# Side-chain swaps in a minibinder against PaaJ

The target is the bacterial phenylacetate-CoA oxygenase subunit PaaJ.

Target sequence: MTAFAVAARVQDPELPWLTLADLGILREVEELADRVVVTITPTYSGCPAMGAIRDDLTGALRAAGYGRVEVRTVLTPAWTTDWITPAGREKLTAAGIAPPGPAPRRAAGPVPLTLFAVRPPVPCPRCGAPDSEQIAAFSATACRELRRCPACREPFEHVKEI

Starting binder: GRERRQRMIERMRRESPELGDEMERMDREFEEIADELERGGDKAEAKRRFDAAMRDYDRVFAEYAAGDPAAVFRLMPAIAMYHARRFYRLERR

All structures and outcomes here are computed predictions; none is measured in an assay.

## Helices 3 and 4 along the target's I135–F138 stretch

Step 1 makes two swaps in the binder, Y57->I and R92->A. Y57, in helix 3, rests on target A136. R92, in helix 4, hydrogen-bonds to the backbone of target C152 and lies against target R153. Incorporating the pair is predicted to boost affinity. I57 now meets target F138, as do binder P77 and A80, while A92 has no steady partner. Relief of repulsion between the two arginines may help, as may the new packing around F138. This variant becomes the template, the best design so far, on which further swaps are made.

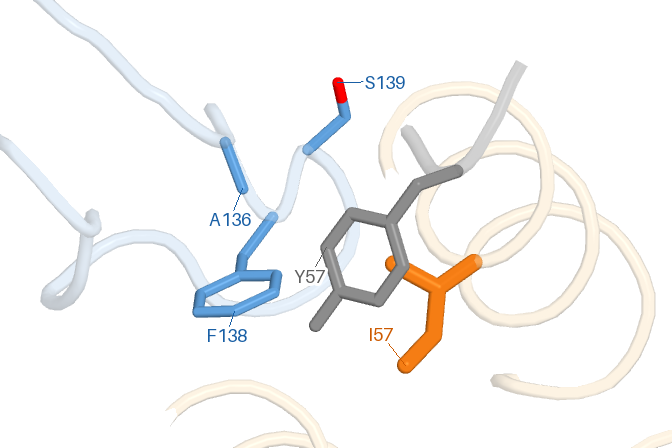
Y57->I beside target A136, F138 and S139, with the old side chain gray, the new one orange and target residues blue. Only one of the repeated predictions is pictured each time, with dashes for its possible hydrogen bonds; the discussion ignores those that don't recur across predictions.

Step 2 tries D58->W and Y88->E. D58, in helix 3, hydrogen-bonds to the backbone of target A137 and F138; Y88, in helix 4, lies across target I135 and R148. The variant is expected to associate far less readily than the template. It cannot be placed reliably on the target, so its contacts are unknown. Tryptophan probably cannot reproduce the carboxylate's hydrogen bonds, and glutamate offers I135 much less nonpolar surface than a ring does.

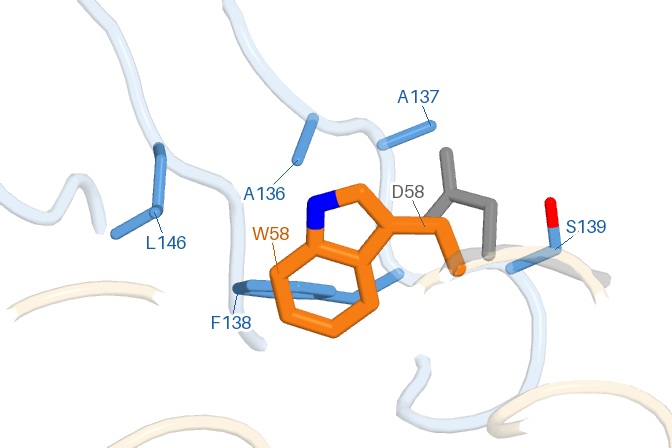
D58->W laid onto the template's pose, near target A137, F138 and S139.

Step 3 combines M54->L, in helix 3, with A84->F, in helix 4. M54 touches target I135, and A84 sits against target P155. Against the target, this form is predicted to perform worse than the template. L54 only grazes target I135 and A136, F84 reaches target A136 and L146, and binder F50 loses I135. The ring may prop the helices away from the target, or leucine may lack methionine's reach.

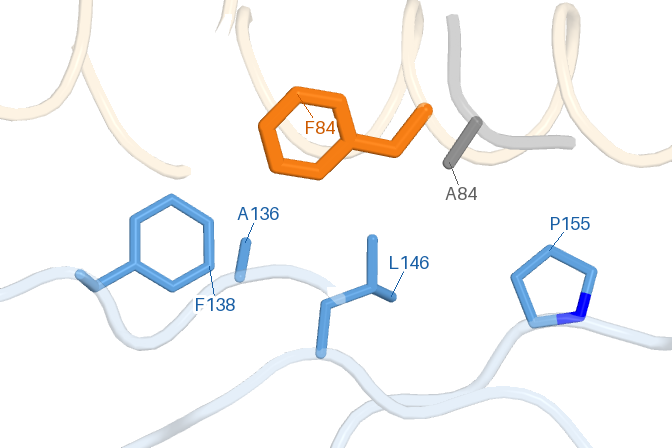
A84->F among target A136, F138, L146 and P155.

Step 4 introduces F50->V and F73->R. F50, in helix 3, contacts target I135, while F73, in helix 4, contacts target Y44 and T141. Computed affinity falls far below the template's, and no dependable bound arrangement emerges. Either lost ring could matter, for packing against the target or for supporting the binder's own fold.

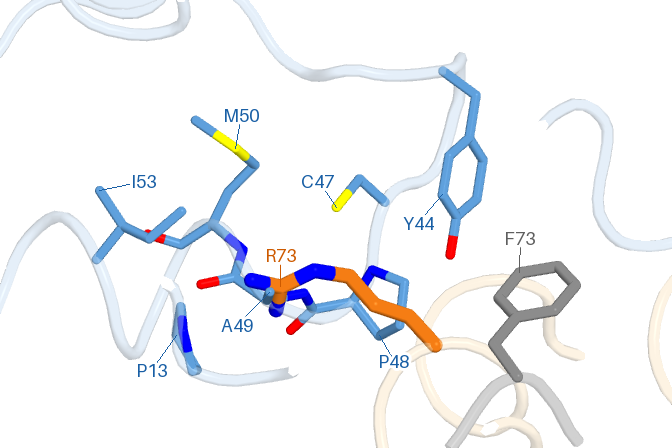
F73->R laid onto the template's pose, near target P13, Y44 and P48.

Step 5 makes I57->N and A70->L. I57 leans on target F138, and A70, early in helix 4, on target P48. Incorporating these swaps is expected to reduce affinity. The binder shifts: N57 hydrogen-bonds to the backbone of F138, L70 touches target G46, and binder P77 and A80 both leave F138. The new hydrogen bond apparently does not repay the lost nonpolar packing, though either swap could cause the movement.

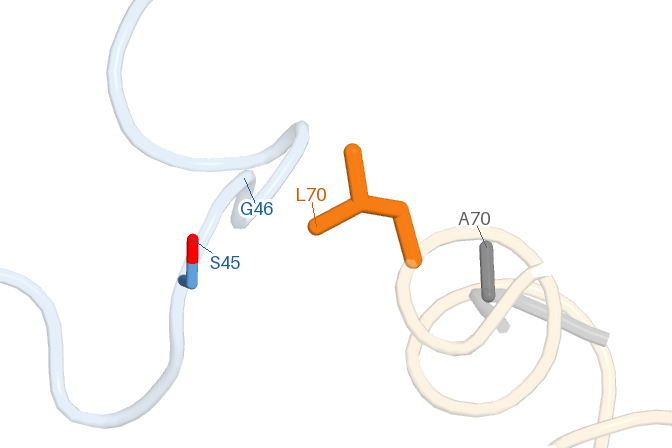
A70->L near target S45 and G46, with the old binder laid onto the new pose.

## Helix 4 from the target's E14 loop to its P155 strand

Step 6 changes two neighbors, F73->Y and R74->V. F73 lies against target Y44 and T141, and R74 against target E14. The variant is predicted to associate about as readily as the template, which stays in place. Both new residues keep those partners, Y73 adds a backbone hydrogen bond with target R144, and binder D58 gains hydrogen bonds to target S139. Such bonds may bring little net benefit because polar groups must shed water to form them.

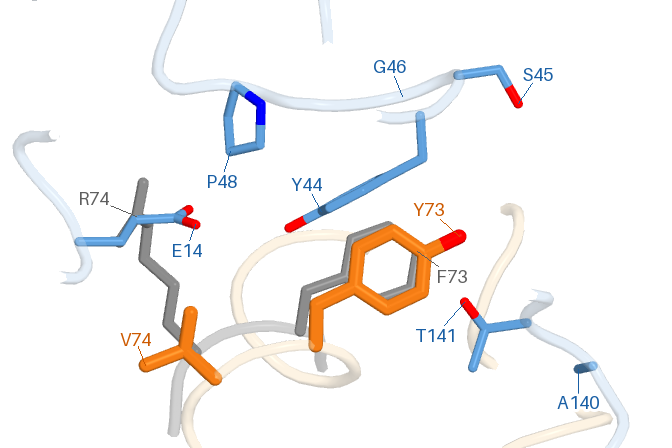
F73->Y and R74->V near target E14, Y44 and T141.

Step 7 pairs A84->R with R89->K. A84 sits on target P155, and R89 forms a salt bridge with target E154. In the prediction, this form performs far worse than the template. Its position on the target is too uncertain to assign contacts. Lysine preserves the charge at 89, so the likelier problem is a long, charged arginine in the space that held a methyl group.

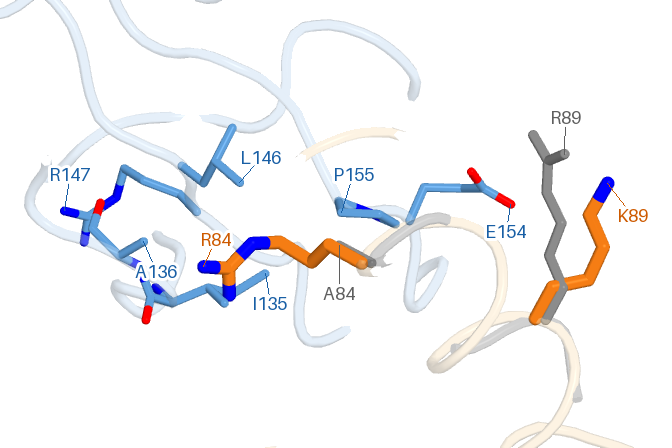
A84->R and R89->K laid onto the template's pose, near target L146, E154 and P155.

Step 8 tries F73->V and R74->Y, again replacing the residue that touches target Y44 and T141 and the one that touches target E14. Modelled affinity roughly matches that of the template, which is kept. V73 has no stable partner, while Y74 still rests on E14. This suggests that the phenylalanine at 73 contributes little, and that 74 accepts quite different side chains.

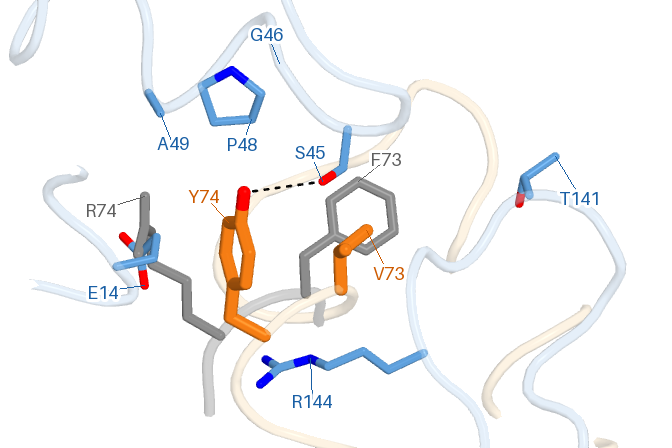
F73->V and R74->Y near target E14, P48 and T141.

Step 9 makes D68->K and F73->R. D68 lies in a binder loop without steady target contact, and F73 touches target Y44 and T141. Incorporating both is predicted to raise affinity, and the variant becomes the template. R73 forms a salt bridge with target E14 and a hydrogen bond to the backbone of target A140, while binder F61 gains target S139 and A140. Arginine plausibly suits this acidic spot, although the charge reversal at 68 may also help.

The same F73->R swap appears in step 4, which casts suspicion on F50->V there. Yet binder F50 loses its contact with target I135 here, so that contact alone does not explain the difference.

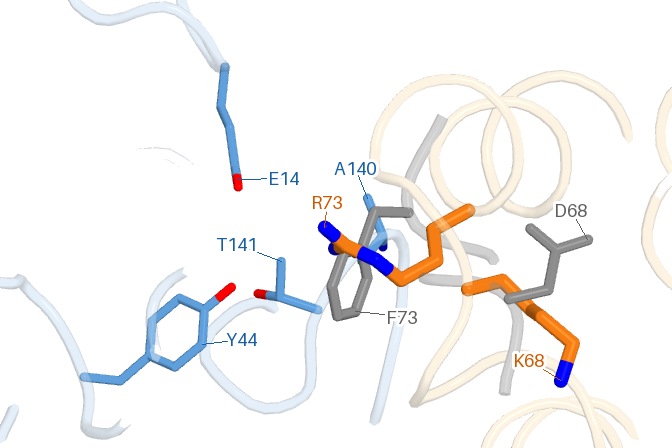
F73->R and D68->K with target E14, A140 and T141, the old binder laid onto the new pose.

## The binder's central face and the target's F138–T141 loop

Step 10 introduces P77->K and M81->I in helix 4. P77 nestles against target S139 and A140, and M81 spans target L146, P155 and F156. The variant is expected to associate much less readily than the template. K77 touches target F138 but brings its positive charge near target R144, and I81 contacts target L146 and E157. Binder D58 and F61 also lose some packing on the loop. Repulsion and crowding from the lysine are a reasonable explanation.

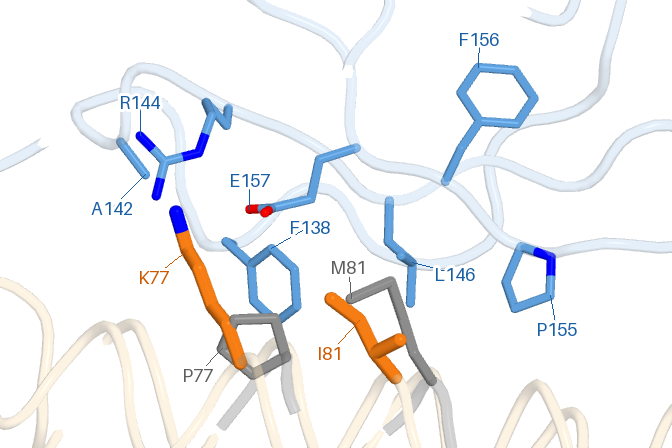
P77->K and M81->I among target F138, R144, L146 and E157.

Step 11 combines D58->N with R85->H. D58 lies along target A136 to F138, bonding to the backbone of A137 and F138. R85, in helix 4, forms a salt bridge with target E154 and touches target P155. Against the target, this form is predicted to fare far worse than the template. The binder moves, N58 keeps only the bond to F138, and H85 keeps only P155. Both charges may matter: a carboxylate accepts backbone hydrogen bonds better than an amide, and the short, mostly neutral histidine is a poor partner for glutamate.

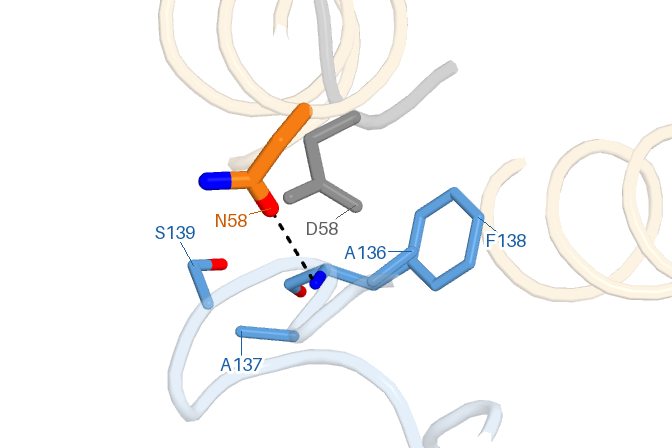
D58->N beside target A136, A137, F138 and S139.

Step 12 enlarges two alanines with A70->M and A84->L. In this template A70 touches target E14, and A84 touches target P155. Predicted affinity drops sharply relative to the template. Both contacts survive and L84 adds target I135, so the contacts alone do not explain the drop. Together with steps 3 and 7, however, it suggests that position 84 has little room to spare.

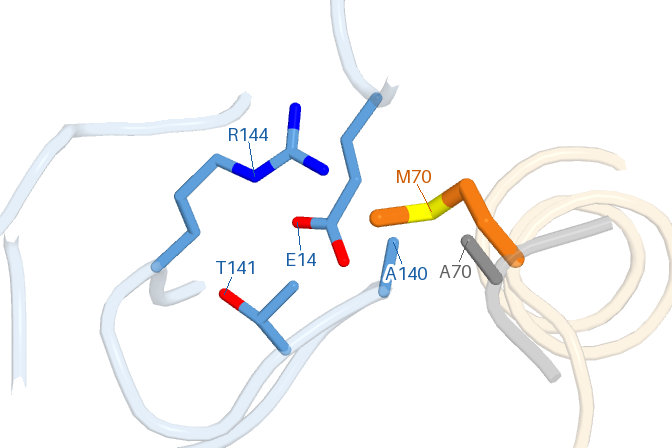
A70->M near target E14, A140, T141 and R144.

Step 13 makes P77->V and A92->L. P77 sits against target S139 and A140, and A92 by now touches target R153. Incorporating the two is expected to lower affinity. L92 keeps R153, but V77 meets target F138 and E157 instead of proline's partners, and binder R73 loses its hydrogen bond to A140. As in step 10, contacts around the loop loosen, suggesting that proline's compact ring helps its neighbors seat there.

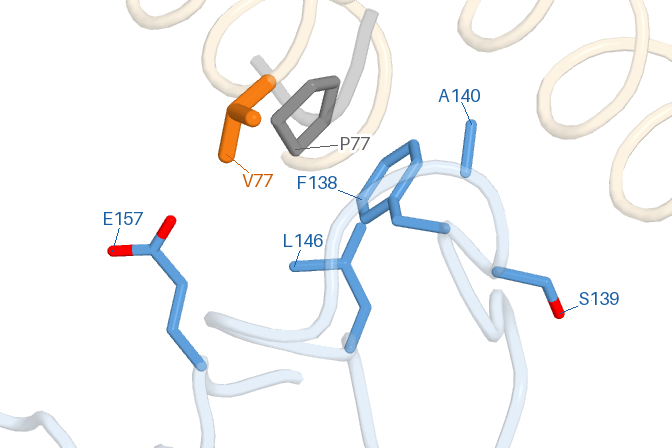
P77->V among target F138, S139, A140 and E157.

Step 14 tries F61->K and Y88->M. F61, in helix 3, covers the target loop from F138 to A142, while Y88 lies on target I135 and R148. The variant is modelled as associating far less readily than the template, and it has no trustworthy bound structure. Flexible chains, one of them charged, probably replace these broad rings poorly, though the loss cannot be divided between them.

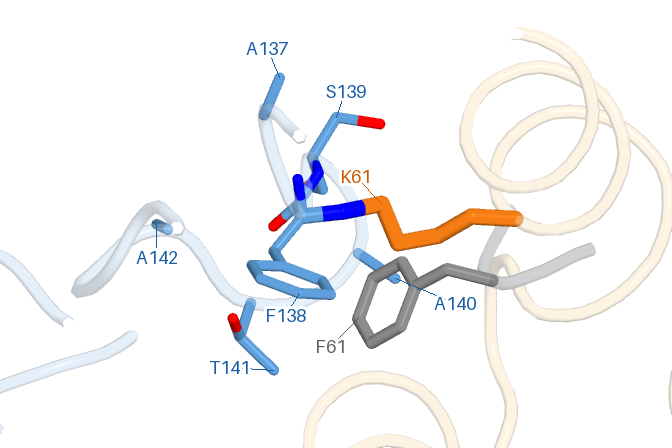
F61->K laid onto the template's pose, beside target A137 through A142.

Step 15 pairs D58->I with A70->Y. D58 bonds to the backbone of target A137 and F138, and A70 touches target E14. This form is predicted to perform worse than the template. Y70 reaches target E14, A140 and T141 and hydrogen-bonds to target R144. I58 touches target A136 and F138 without hydrogen bonding, and binder F61 loses much of its hold on the loop. The tyrosine's added contacts apparently cannot offset what is lost at 58 and 61.

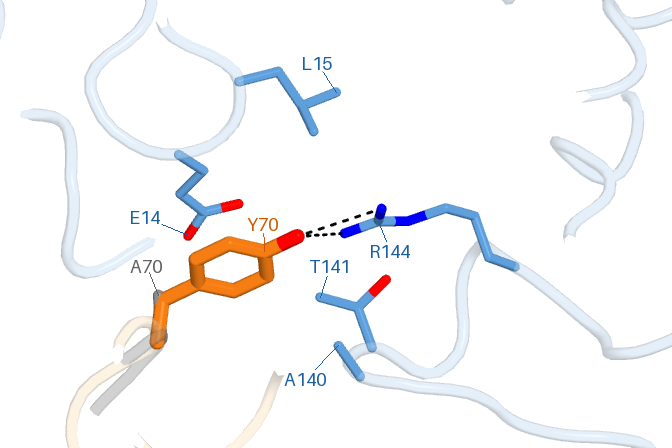
A70->Y near target E14, A140, T141 and R144.

## Around target E14, A140 and L146

Step 16 introduces R73->N and R89->N. R73 pairs with target E14 and bonds to the backbone of target A140; R89 pairs with target E154. Computed affinity decreases relative to the template. The binder shifts, leaving N73 just brushing target R144 and N89 just brushing E154. Asparagine is short and uncharged, and the loss of one or both salt bridges is the likely cost.

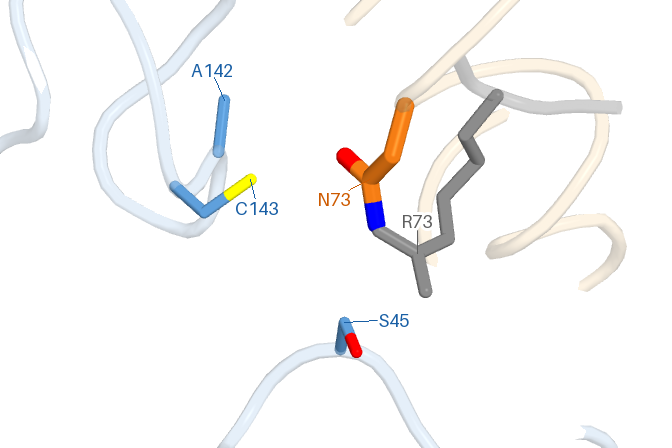
R73->N near target S45, A142 and C143, with the old binder laid onto the new pose.

Step 17 makes I57->W and M81->I. I57 now only grazes target F138, while M81 contacts target L146, P155 and F156. Incorporating these swaps is predicted to boost affinity, and the variant becomes the template. W57 lightly touches F138 and L146, and I81 keeps only L146, so the contacts do not explain the gain. Better packing between the binder's helices is one possibility. Because M81->I is tolerated here, P77->K looks the more likely cause of the loss in step 10.

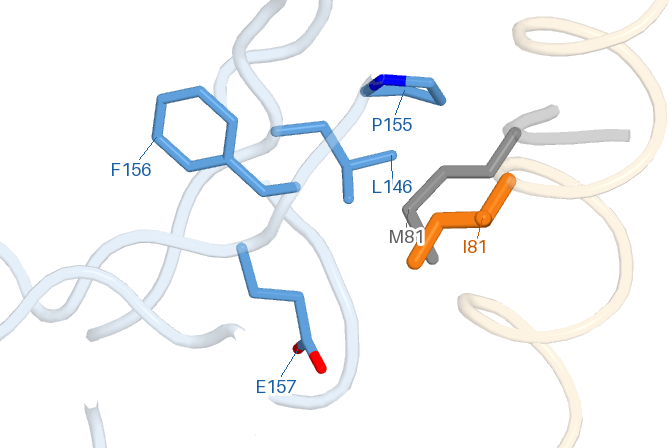
M81->I beside target L146, P155, F156 and E157.

Step 18 combines F61->N with R73->F. F61 covers target F138 to T141, and R73 engages target E14 and the backbone of target A140. The variant is expected to associate less readily than the template. N61 retains only F138, and F73 rests on A140 with neither salt bridge nor hydrogen bond. Reduced coverage of the loop and the lost charge pair could each contribute.

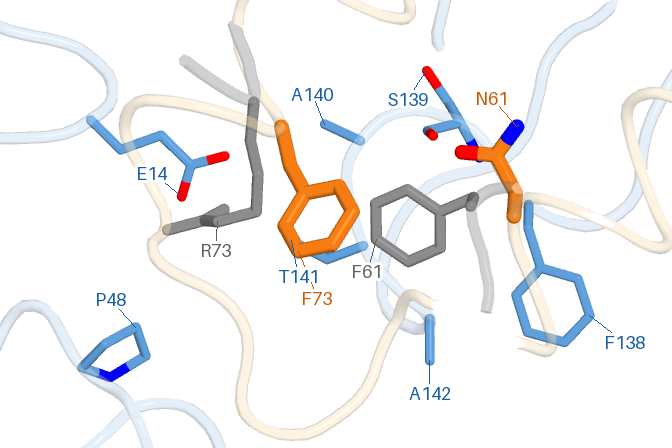
F61->N and R73->F near target E14, F138, A140 and T141.

## The whole interface

The best design is the template from step 17, which is predicted to bind far better than the start. It carries Y57->W, D68->K, F73->R, M81->I and R92->A.

Final binder: GRERRQRMIERMRRESPELGDEMERMDREFEEIADELERGGDKAEAKRRFDAAMRDWDRVFAEYAAGKPAAVRRLMPAIAIYHARRFYRLEAR

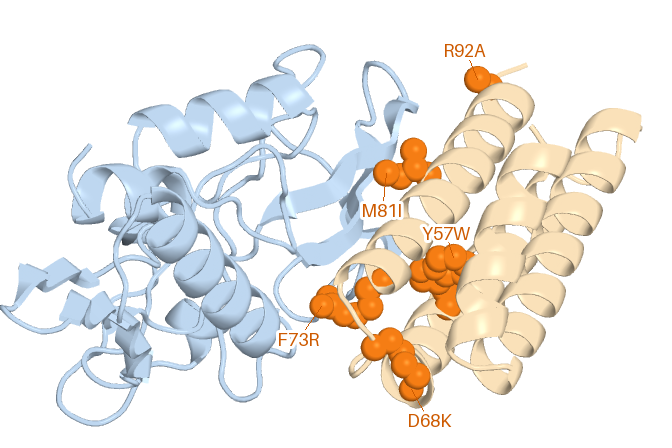
The final complex, with the target pale blue, the binder pale orange and side chains that differ from the start as orange spheres.

The predictions favor a binder that grips the target's I135–T141 stretch with both hydrogen bonds and nonpolar surface. That means aspartate at 58 for the backbone of target A137 and F138, phenylalanine at 61 over the loop, and compact proline at 77 against target S139 and A140. Binder M54 and Y88 cover target I135. Hydrophobic residues suit 57 and 81, with tryptophan and isoleucine the best pair tried.

Along helix 4, the predictions favor arginine at 73 facing target E14, arginines at 85 and 89 facing target E154, and alanine at 84 against target P155. A small, neutral residue suits 92, beside target R153, while 74 appears tolerant.

Since the swaps come in pairs, each single-position preference is an inference. With that caution, the predictions favor avoiding bulk at 84, replacement of the aspartate at 58, loss of the rings at 50, 61 and 88, and positive charge at 77 or 92, where target arginines lie close by.